User: The target is a bacterial carrier domain-containing protein.

Target sequence: MTEVSNWLLSWFEQRGPVPGTTLEEKLQINYFESGLIDSMGVIELIAGVEDHFDIRFTERHFQERRFSFIGGLSEIIIQILQGEEGTNGVE

Starting minibinder: SMNLTYKKEEEYPNGVIVYEAIDENGRKVKELVHGKEVLYFYFEEINGRLYFVVESDGKVYRFPASRAEAIIKLTIPAALAQ

Folding the sequences together gives this model.
Amino acid sequence: MTEVSNWLLSWFEQRGPVPGTTLEEKLQINYFESGLIDSMGVIELIAGVEDHFDIRFTERHFQERRFSFIGGLSEIIIQILQGEEGTNGVE
Amino acid sequence: SMNLTYKKEEEYPNGVIVYEAIDENGRKVKELVHGKEVLYFYFEEINGRLYFVVESDGKVYRFPASRAEAIIKLTIPAALAQ
Repeated sequence: MTEVSNWLLSWFEQRGPVPGTTLEEKLQINYFESGLIDSMGVIELIAGVEDHFDIRFTERHFQERRFSFIGGLSEIIIQILQGEEGTNGVE
Repeated sequence: SMNLTYKKEEEYPNGVIVYEAIDENGRKVKELVHGKEVLYFYFEEINGRLYFVVESDGKVYRFPASRAEAIIKLTIPAALAQ
């Protein structure tokens, strides 16, 4: 379990139970479609992630399908922190 | 108290509505409304920098102004899932 995915899961769990019995099940939750996050919640998530990890999402990140899954969002954050694995290093 | 002039800009399923409004200072405000939840979106200049601001129920978050469209676009699917 990465530090990023653990932080994200804790963020959601503080606001309500995340469905699933295992870590893997929870990471595969679509937090938009399952209703885990409301409109203000998504604002708080973006602000919280950018502040905590000292990163900045691009519009392309918001448009990626994996952005909507706890595990997929973790992957995006990790790639931004690494600076080299986002989009073949070009974009 | 404030008087706002509202114009419905877009209506979505599940009772999600986006309005454009003008606040008491003449500034454009965009509102996302779903049930009792209301998010206000506007721009504010602070110390010479322009920020995109999201406000709801006393909570205020500021982003660089260039992020406005992208952030608004994310709030709609979140509201629709409620």

The effects discussed here, like the structures, come from computational prediction, and real binding may differ.

The first step is p.Leu74Tyr, in the binder's helix. What does it do?

Reply: It is predicted to be very harmful. Leu74 rests against the target's Val42, Ile46, Phe62 and Phe67. Tyrosine keeps these neighbours, adds Phe32 and hydrogen-bonds to Tyr31, but binder Ala79 loses its backbone hydrogen bond to target Ser39. A long ring with a polar tip may fit this greasy patch poorly. The starting design remains the incumbent, the best so far, on which each step builds.

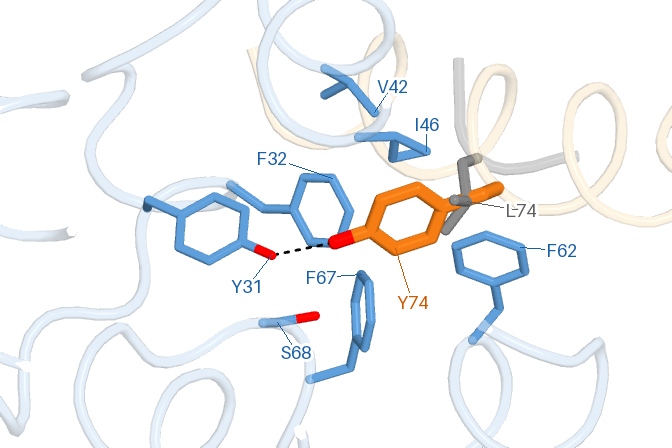
Binder p.Leu74Tyr near target Tyr31, Phe32, Phe62 and Phe67, with the old side chain gray, the new one orange and target residues blue. Each close-up shows one of several predicted models, with close polar atoms joined by dashes; a bond that most other predictions lack is treated as absent in the text.

User: What about p.Leu39Phe, in the binder's fourth strand?

Reply: Predicted affinity is far lower. Leucine lies against the target's Ser39 and Met40, whereas the phenylalanine variant cannot be placed reliably on the target. The rigid ring may be too bulky, though there are no dependable new contacts to confirm that.

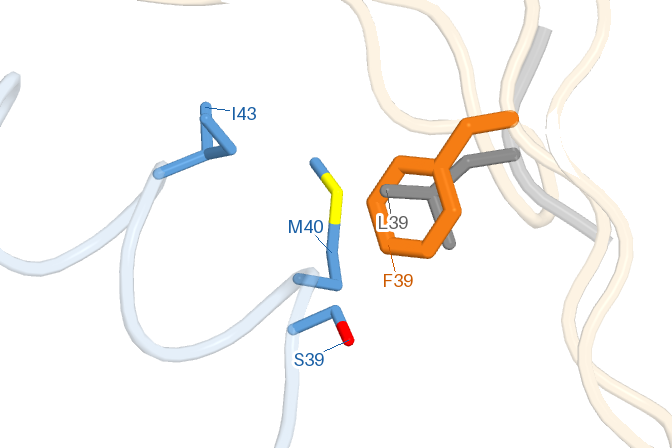
Binder p.Leu39Phe with target Ser39, Met40 and Ile43.

User: And p.Val54Tyr, on the fifth strand?

Reply: This is expected to reduce affinity sharply. Val54 makes a compact hydrophobic contact with target Ile43. With tyrosine, the predicted binding arrangement is uncertain, so crowding by the larger side chain is only a plausible explanation.

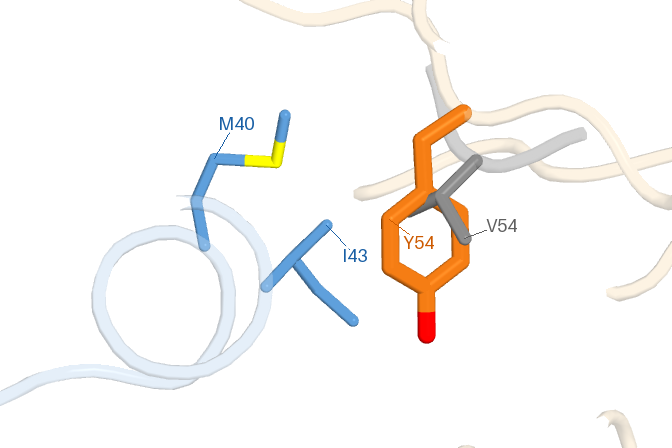
Binder p.Val54Tyr, overlaid on the earlier design's pose, with target Met40 and Ile43.

User: How does p.Leu74Lys fare in the helix?

Reply: It is predicted to diminish binding greatly. Lysine reaches the target's Phe32, Phe62 and Phe67 and hydrogen-bonds to Ser68, but gives up leucine's contacts with Val42 and Ile46. Binder Ala79 and Gln82 also lose hydrogen bonds, to target Ser39 and Ile37 respectively. As with tyrosine, a new hydrogen bond apparently cannot pay for putting a polar group among hydrophobic residues.

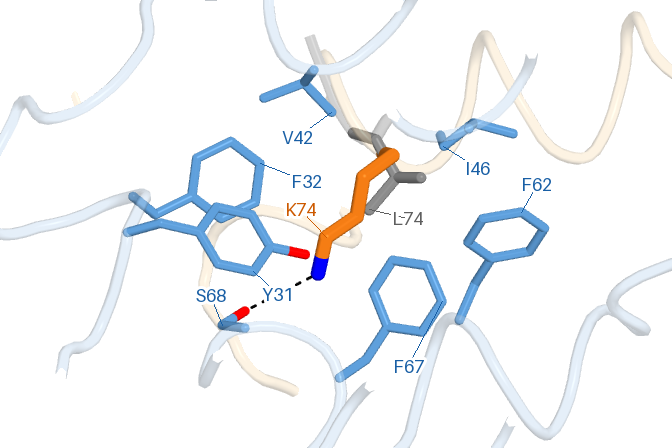
Binder p.Leu74Lys with target Phe32, Val42, Ile46, Phe62, Phe67 and Ser68.

User: Suppose p.Tyr61Lys, on the sixth strand, is combined with p.Leu74Tyr.

Reply: The pair is predicted to be harmful. Tyr61 covers the target's Met40, Ile43, Glu44 and Ala47, while lysine retains only Met40 and Glu44. The binder shifts, leaving Tyr74 against target Ile46 and Phe62 and breaking the salt bridge from binder Lys59 to target Glu44. The decline is smaller than with p.Leu74Tyr alone, perhaps because the shift accommodates the ring, but the incumbent stays.

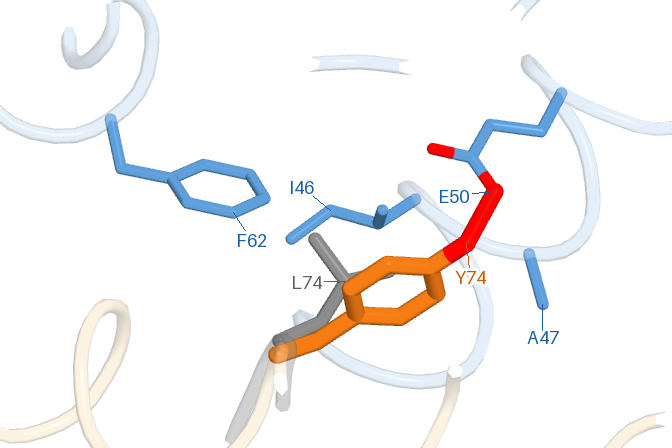
Binder p.Leu74Tyr, with the old binder overlaid on the new pose, near target Ile46, Ala47, Glu50 and Phe62.

User: What happens with p.Leu39Ala together with p.Pro64Arg, on the sixth strand?

Reply: Predicted affinity is much lower. Alanine still touches target Met40 but no longer reaches Ser39. Pro64 only grazes target Arg56, and arginine finds no lasting partner. The hydrogen bond from binder Ala79 to target Ser39 also disappears. Lost packing or repulsion between the arginines could be responsible, but this step cannot separate the mutations.

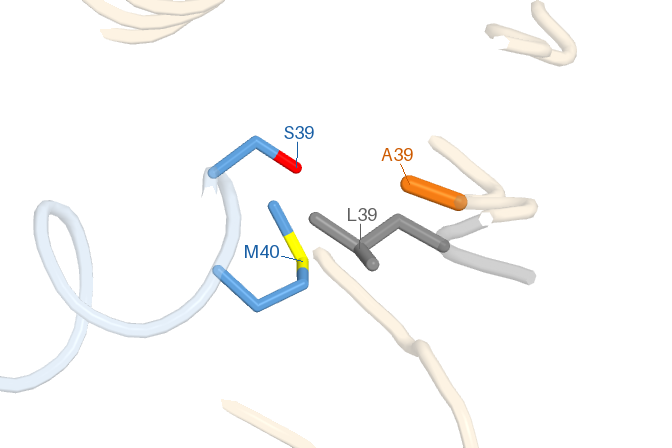
Binder p.Leu39Ala with target Ser39 and Met40.

User: Next is p.Leu50Glu, on the binder's fifth strand.

Reply: It is predicted to be helpful, and the variant becomes the incumbent. Neither leucine nor glutamate makes a sustained contact with the target, so the interface does not explain the gain. An effect on the binder's own fold or surface is possible.

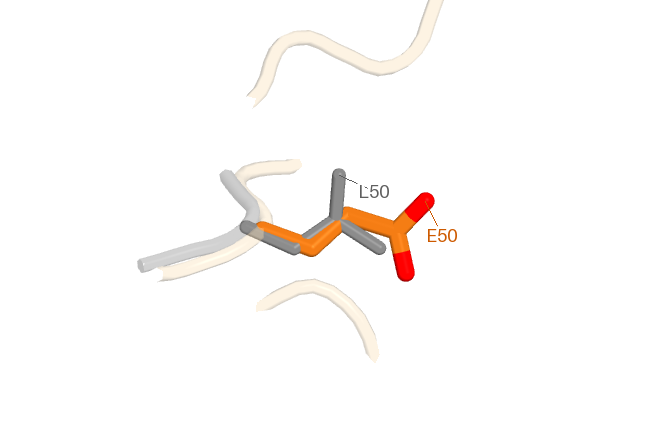
Binder p.Leu50Glu, with no target residue close enough to be drawn.

User: What does p.Ala81Glu do at the end of the helix?

Reply: It is expected to reduce affinity severely, so it is dropped. Ala81 brushes the target's Phe32, Glu33 and Gly35, and glutamate makes only glancing contact with Glu33 and Arg65. Despite gains elsewhere, including a salt bridge from binder Lys73 to target Glu59, binder Thr75, Ala78 and Ala79 lose contacts around target Asp38 and Ser39. A larger, negative side chain beside Glu33 may unseat this end of the helix.

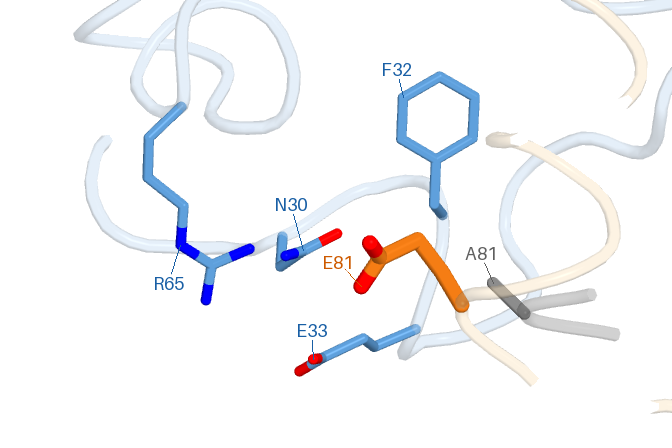
Binder p.Ala81Glu, with the old binder overlaid on the new pose, near target Asn30, Phe32, Glu33 and Arg65.

User: And reversing a charge on the sixth strand, with p.Lys59Glu?

Reply: That is predicted to be harmless, though it brings no gain. Lysine forms a salt bridge with target Glu44, while glutamate loses it and just skims Met40. The bridge therefore seems to contribute little, as is common for ion pairs exposed to water. The incumbent keeps Lys59.

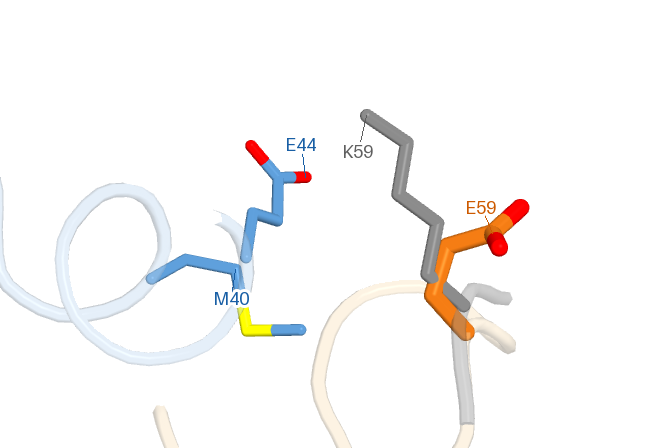
Binder p.Lys59Glu with target Met40 and Glu44.

User: What about p.Arg67Tyr, early in the binder's helix?

Reply: It is predicted to boost binding and is carried forward. Arginine forms a salt bridge with target Glu50 but sits near the like-charged Arg56. Tyrosine hydrogen-bonds to the target's Glu50 and the backbone of Phe57, and lays its ring against Glu50 and Phe62. Binder Phe63 and Ile71 gain contact with target Ile46, and Pro64 with Arg56, although binder Glu37 loses contacts around target Asp38 and Ser39. The neutral ring probably suits this mixed surface by adding packing and removing repulsion while keeping a polar link.

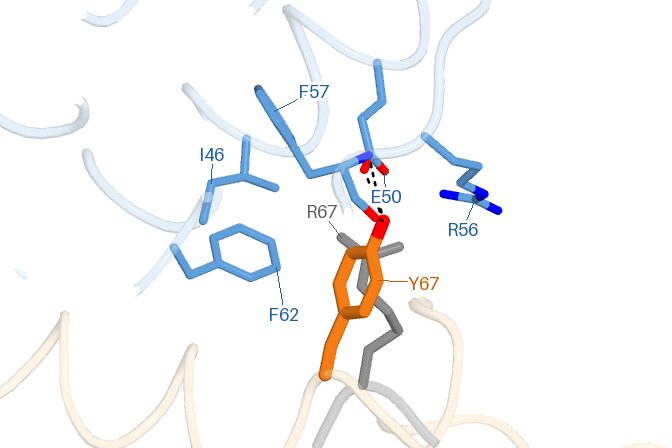
Binder p.Arg67Tyr with target Ile46, Glu50, Arg56, Phe57 and Phe62.

User: Now p.Ile17Thr, on the second strand, comes with p.Pro77Met in the helix.

Reply: Together they are expected to enhance affinity, and both join the incumbent. Position 17 has no regular target contact with either residue. Methionine, like proline, leans on target Phe32. Binder Tyr67 gains packing against target Phe57 and Thr75 against Val42, while some contacts lapse, including the hydrogen bond from Ala79 to target Ser39. Methionine is flexible and generally suits a helix better than proline, which may help, but neither mutation is tested alone.

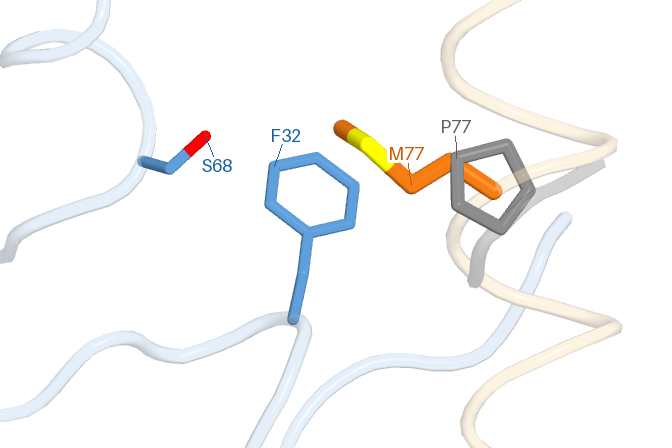
Binder p.Pro77Met with target Phe32 and Ser68.

User: How about p.Glu37Leu, on the fourth strand, with p.Leu74Phe?

Reply: Predicted affinity is essentially unchanged, so neither is kept. Binder Glu37 sits near the like-charged target Asp38, touches Ser39 and hydrogen-bonds to the Met40 backbone. Leucine trades the repulsion and the bond for packing against Ser39 and Met40. Phe74 keeps the incumbent's contacts with target Phe32, Phe62 and Phe67 and adds Val42. The effects could cancel, but the result hints that this patch accepts a ring without a hydroxyl.

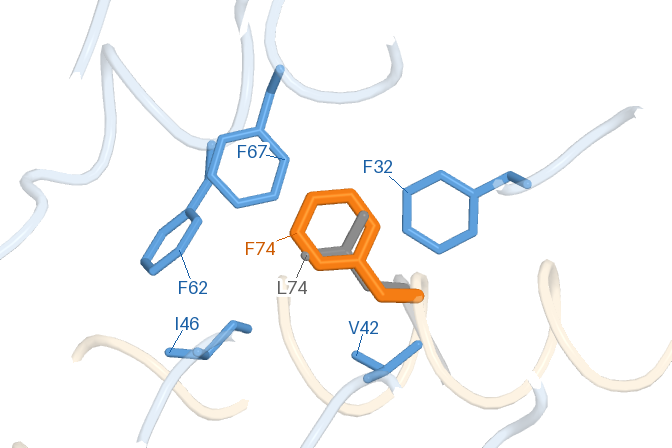
Binder p.Leu74Phe with target Phe32, Val42, Ile46, Phe62 and Phe67.

User: What does p.Gln82Lys do at the binder's tail?

Reply: It is predicted to be harmless, without displacing the incumbent. Glutamine hydrogen-bonds to the backbone of target Gly35 and Ile37 and rests against Asp38. Lysine keeps the Gly35 bond and lies along Gly35, Ile37 and Asp38. Either long polar side chain seems able to serve this loop.

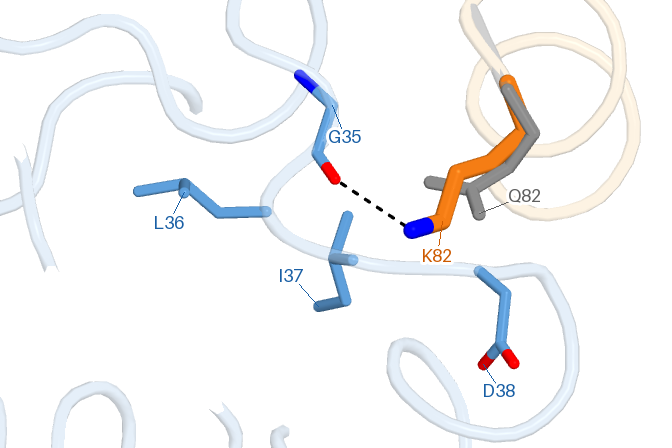
Binder p.Gln82Lys with target Gly35, Leu36, Ile37 and Asp38.

User: And p.Ser66Lys, near the start of the helix?

Reply: Affinity is expected to stay about level. Serine scarcely reaches target Glu59. Lysine packs against it, but the opposite charges form no salt bridge and yield no evident advantage. Ser66 stays.

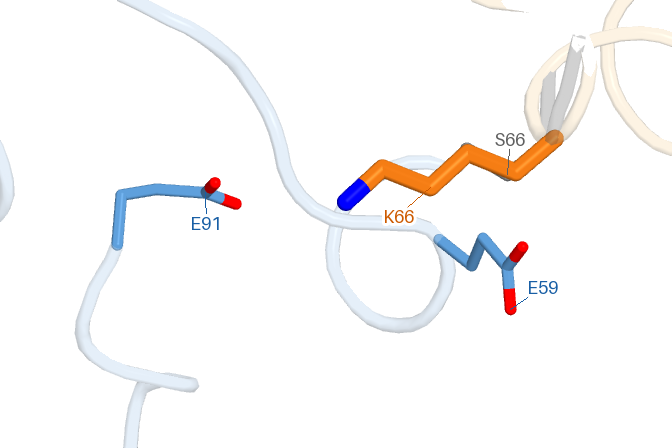
Binder p.Ser66Lys with target Glu59 and Glu91.

User: What follows from p.Phe63Trp, on the sixth strand?

Reply: Predicted affinity hardly moves, and Phe63 is retained. Both rings cover the target's Ile43, Ile46 and Ala47. Tryptophan adds a hydrogen bond to target Glu50, but binder Tyr67 loses its own bond and packing there, picking up target Thr58 and Glu59. It looks like an exchange of partners with no net benefit.

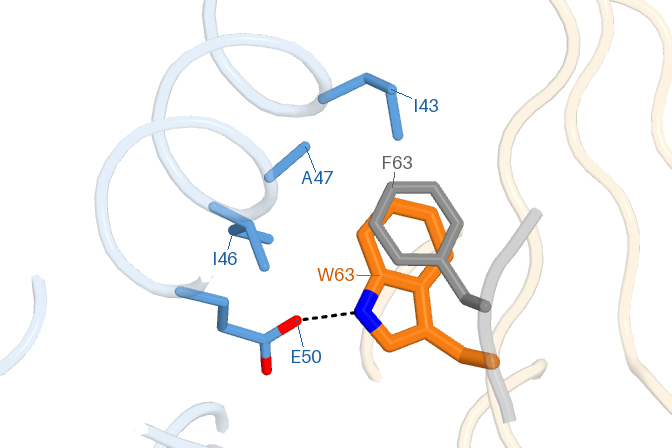
Binder p.Phe63Trp with target Ile43, Ile46, Ala47 and Glu50.

User: What about p.Ser66Glu in the helix?

Reply: This is predicted to be harmless too, and is not adopted. Like serine, glutamate has only marginal contact with target Glu59. Since neither charge makes much difference, position 66 probably lies at the watery rim of the interface.

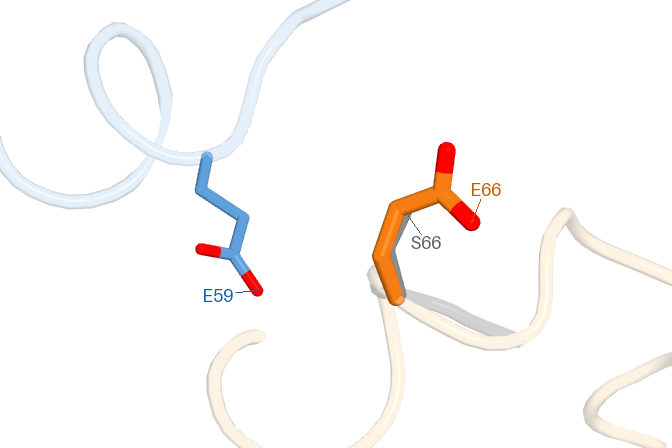
Binder p.Ser66Glu with target Glu59.

User: And p.Leu32Arg, on the binder's third strand, paired with p.Leu74Met?

Reply: The combination is predicted to diminish binding, so the incumbent stands. Binder Leu32 only brushes target Ser39, while arginine hydrogen-bonds to it. Methionine keeps leucine's contacts with target Phe32, Phe62 and Phe67, and binder Ser56 gains contact with target Met40. These contacts do not account for the decline, and neither mutation can be singled out.

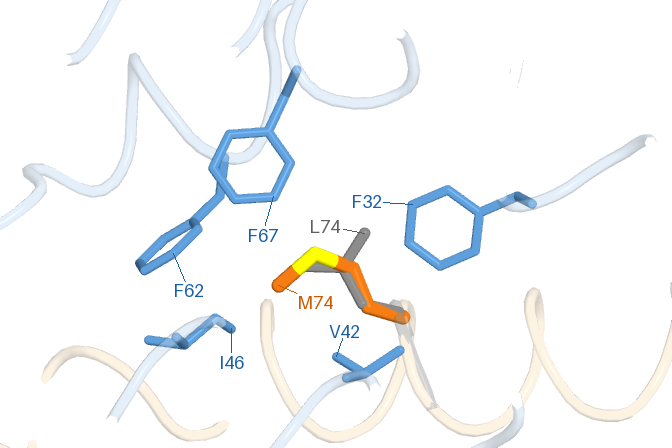
Binder p.Leu74Met with target Phe32, Val42, Ile46, Phe62 and Phe67.

User: Which design comes out best overall?

Reply: The one carrying p.Ile17Thr, p.Leu50Glu, p.Arg67Tyr and p.Pro77Met. Its predicted affinity is far higher than that of the starting design, and its interface is modelled with confidence.

Final sequence: SMNLTYKKEEEYPNGVTVYEAIDENGRKVKELVHGKEVLYFYFEEINGREYFVVESDGKVYRFPASYAEAIIKLTIMAALAQ

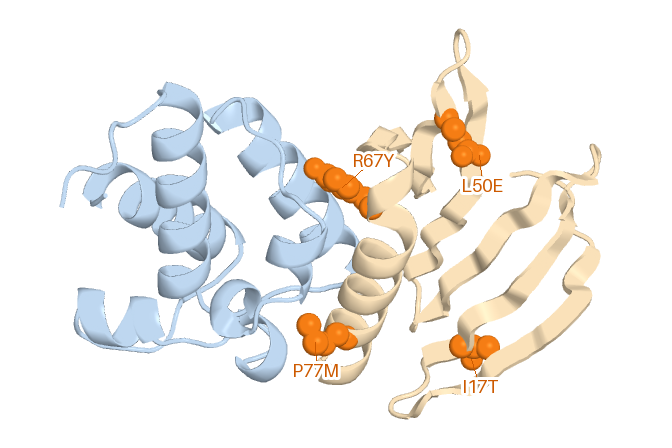
The whole final complex, with the target pale blue, the binder pale orange and the side chains that differ from the start as orange spheres.

User: So what does this target want from a binder?

Reply: The predictions favor hydrophobic cover for its helical surface, with polar contacts around the edges. On the binder's strands, that means modest aliphatic side chains at Leu39 and Val54, against target Ser39 and Ile43, and aromatic rings at Tyr61 and Phe63, spanning target Met40, Ile43, Ile46 and Ala47.

In the binder's helix, they favor nonpolar Leu74 against the target's Phe32, Phe62 and Phe67, supported by Ala70, Met77 and Ala78, with Thr75 holding target Ser39. Position 67 does better with tyrosine than arginine, combining ring packing with hydrogen bonds to target Glu50 and the Phe57 backbone. A long polar residue at 82 suits the target's loop around Gly35, while charge at binder positions 59 and 66 matters little.

The predictions argue against bulky rings at binder positions 39 and 54, tyrosine or lysine at 74, and glutamate at 81. They give little reason to pursue an extra hydrogen bond if it disturbs the hydrophobic fit.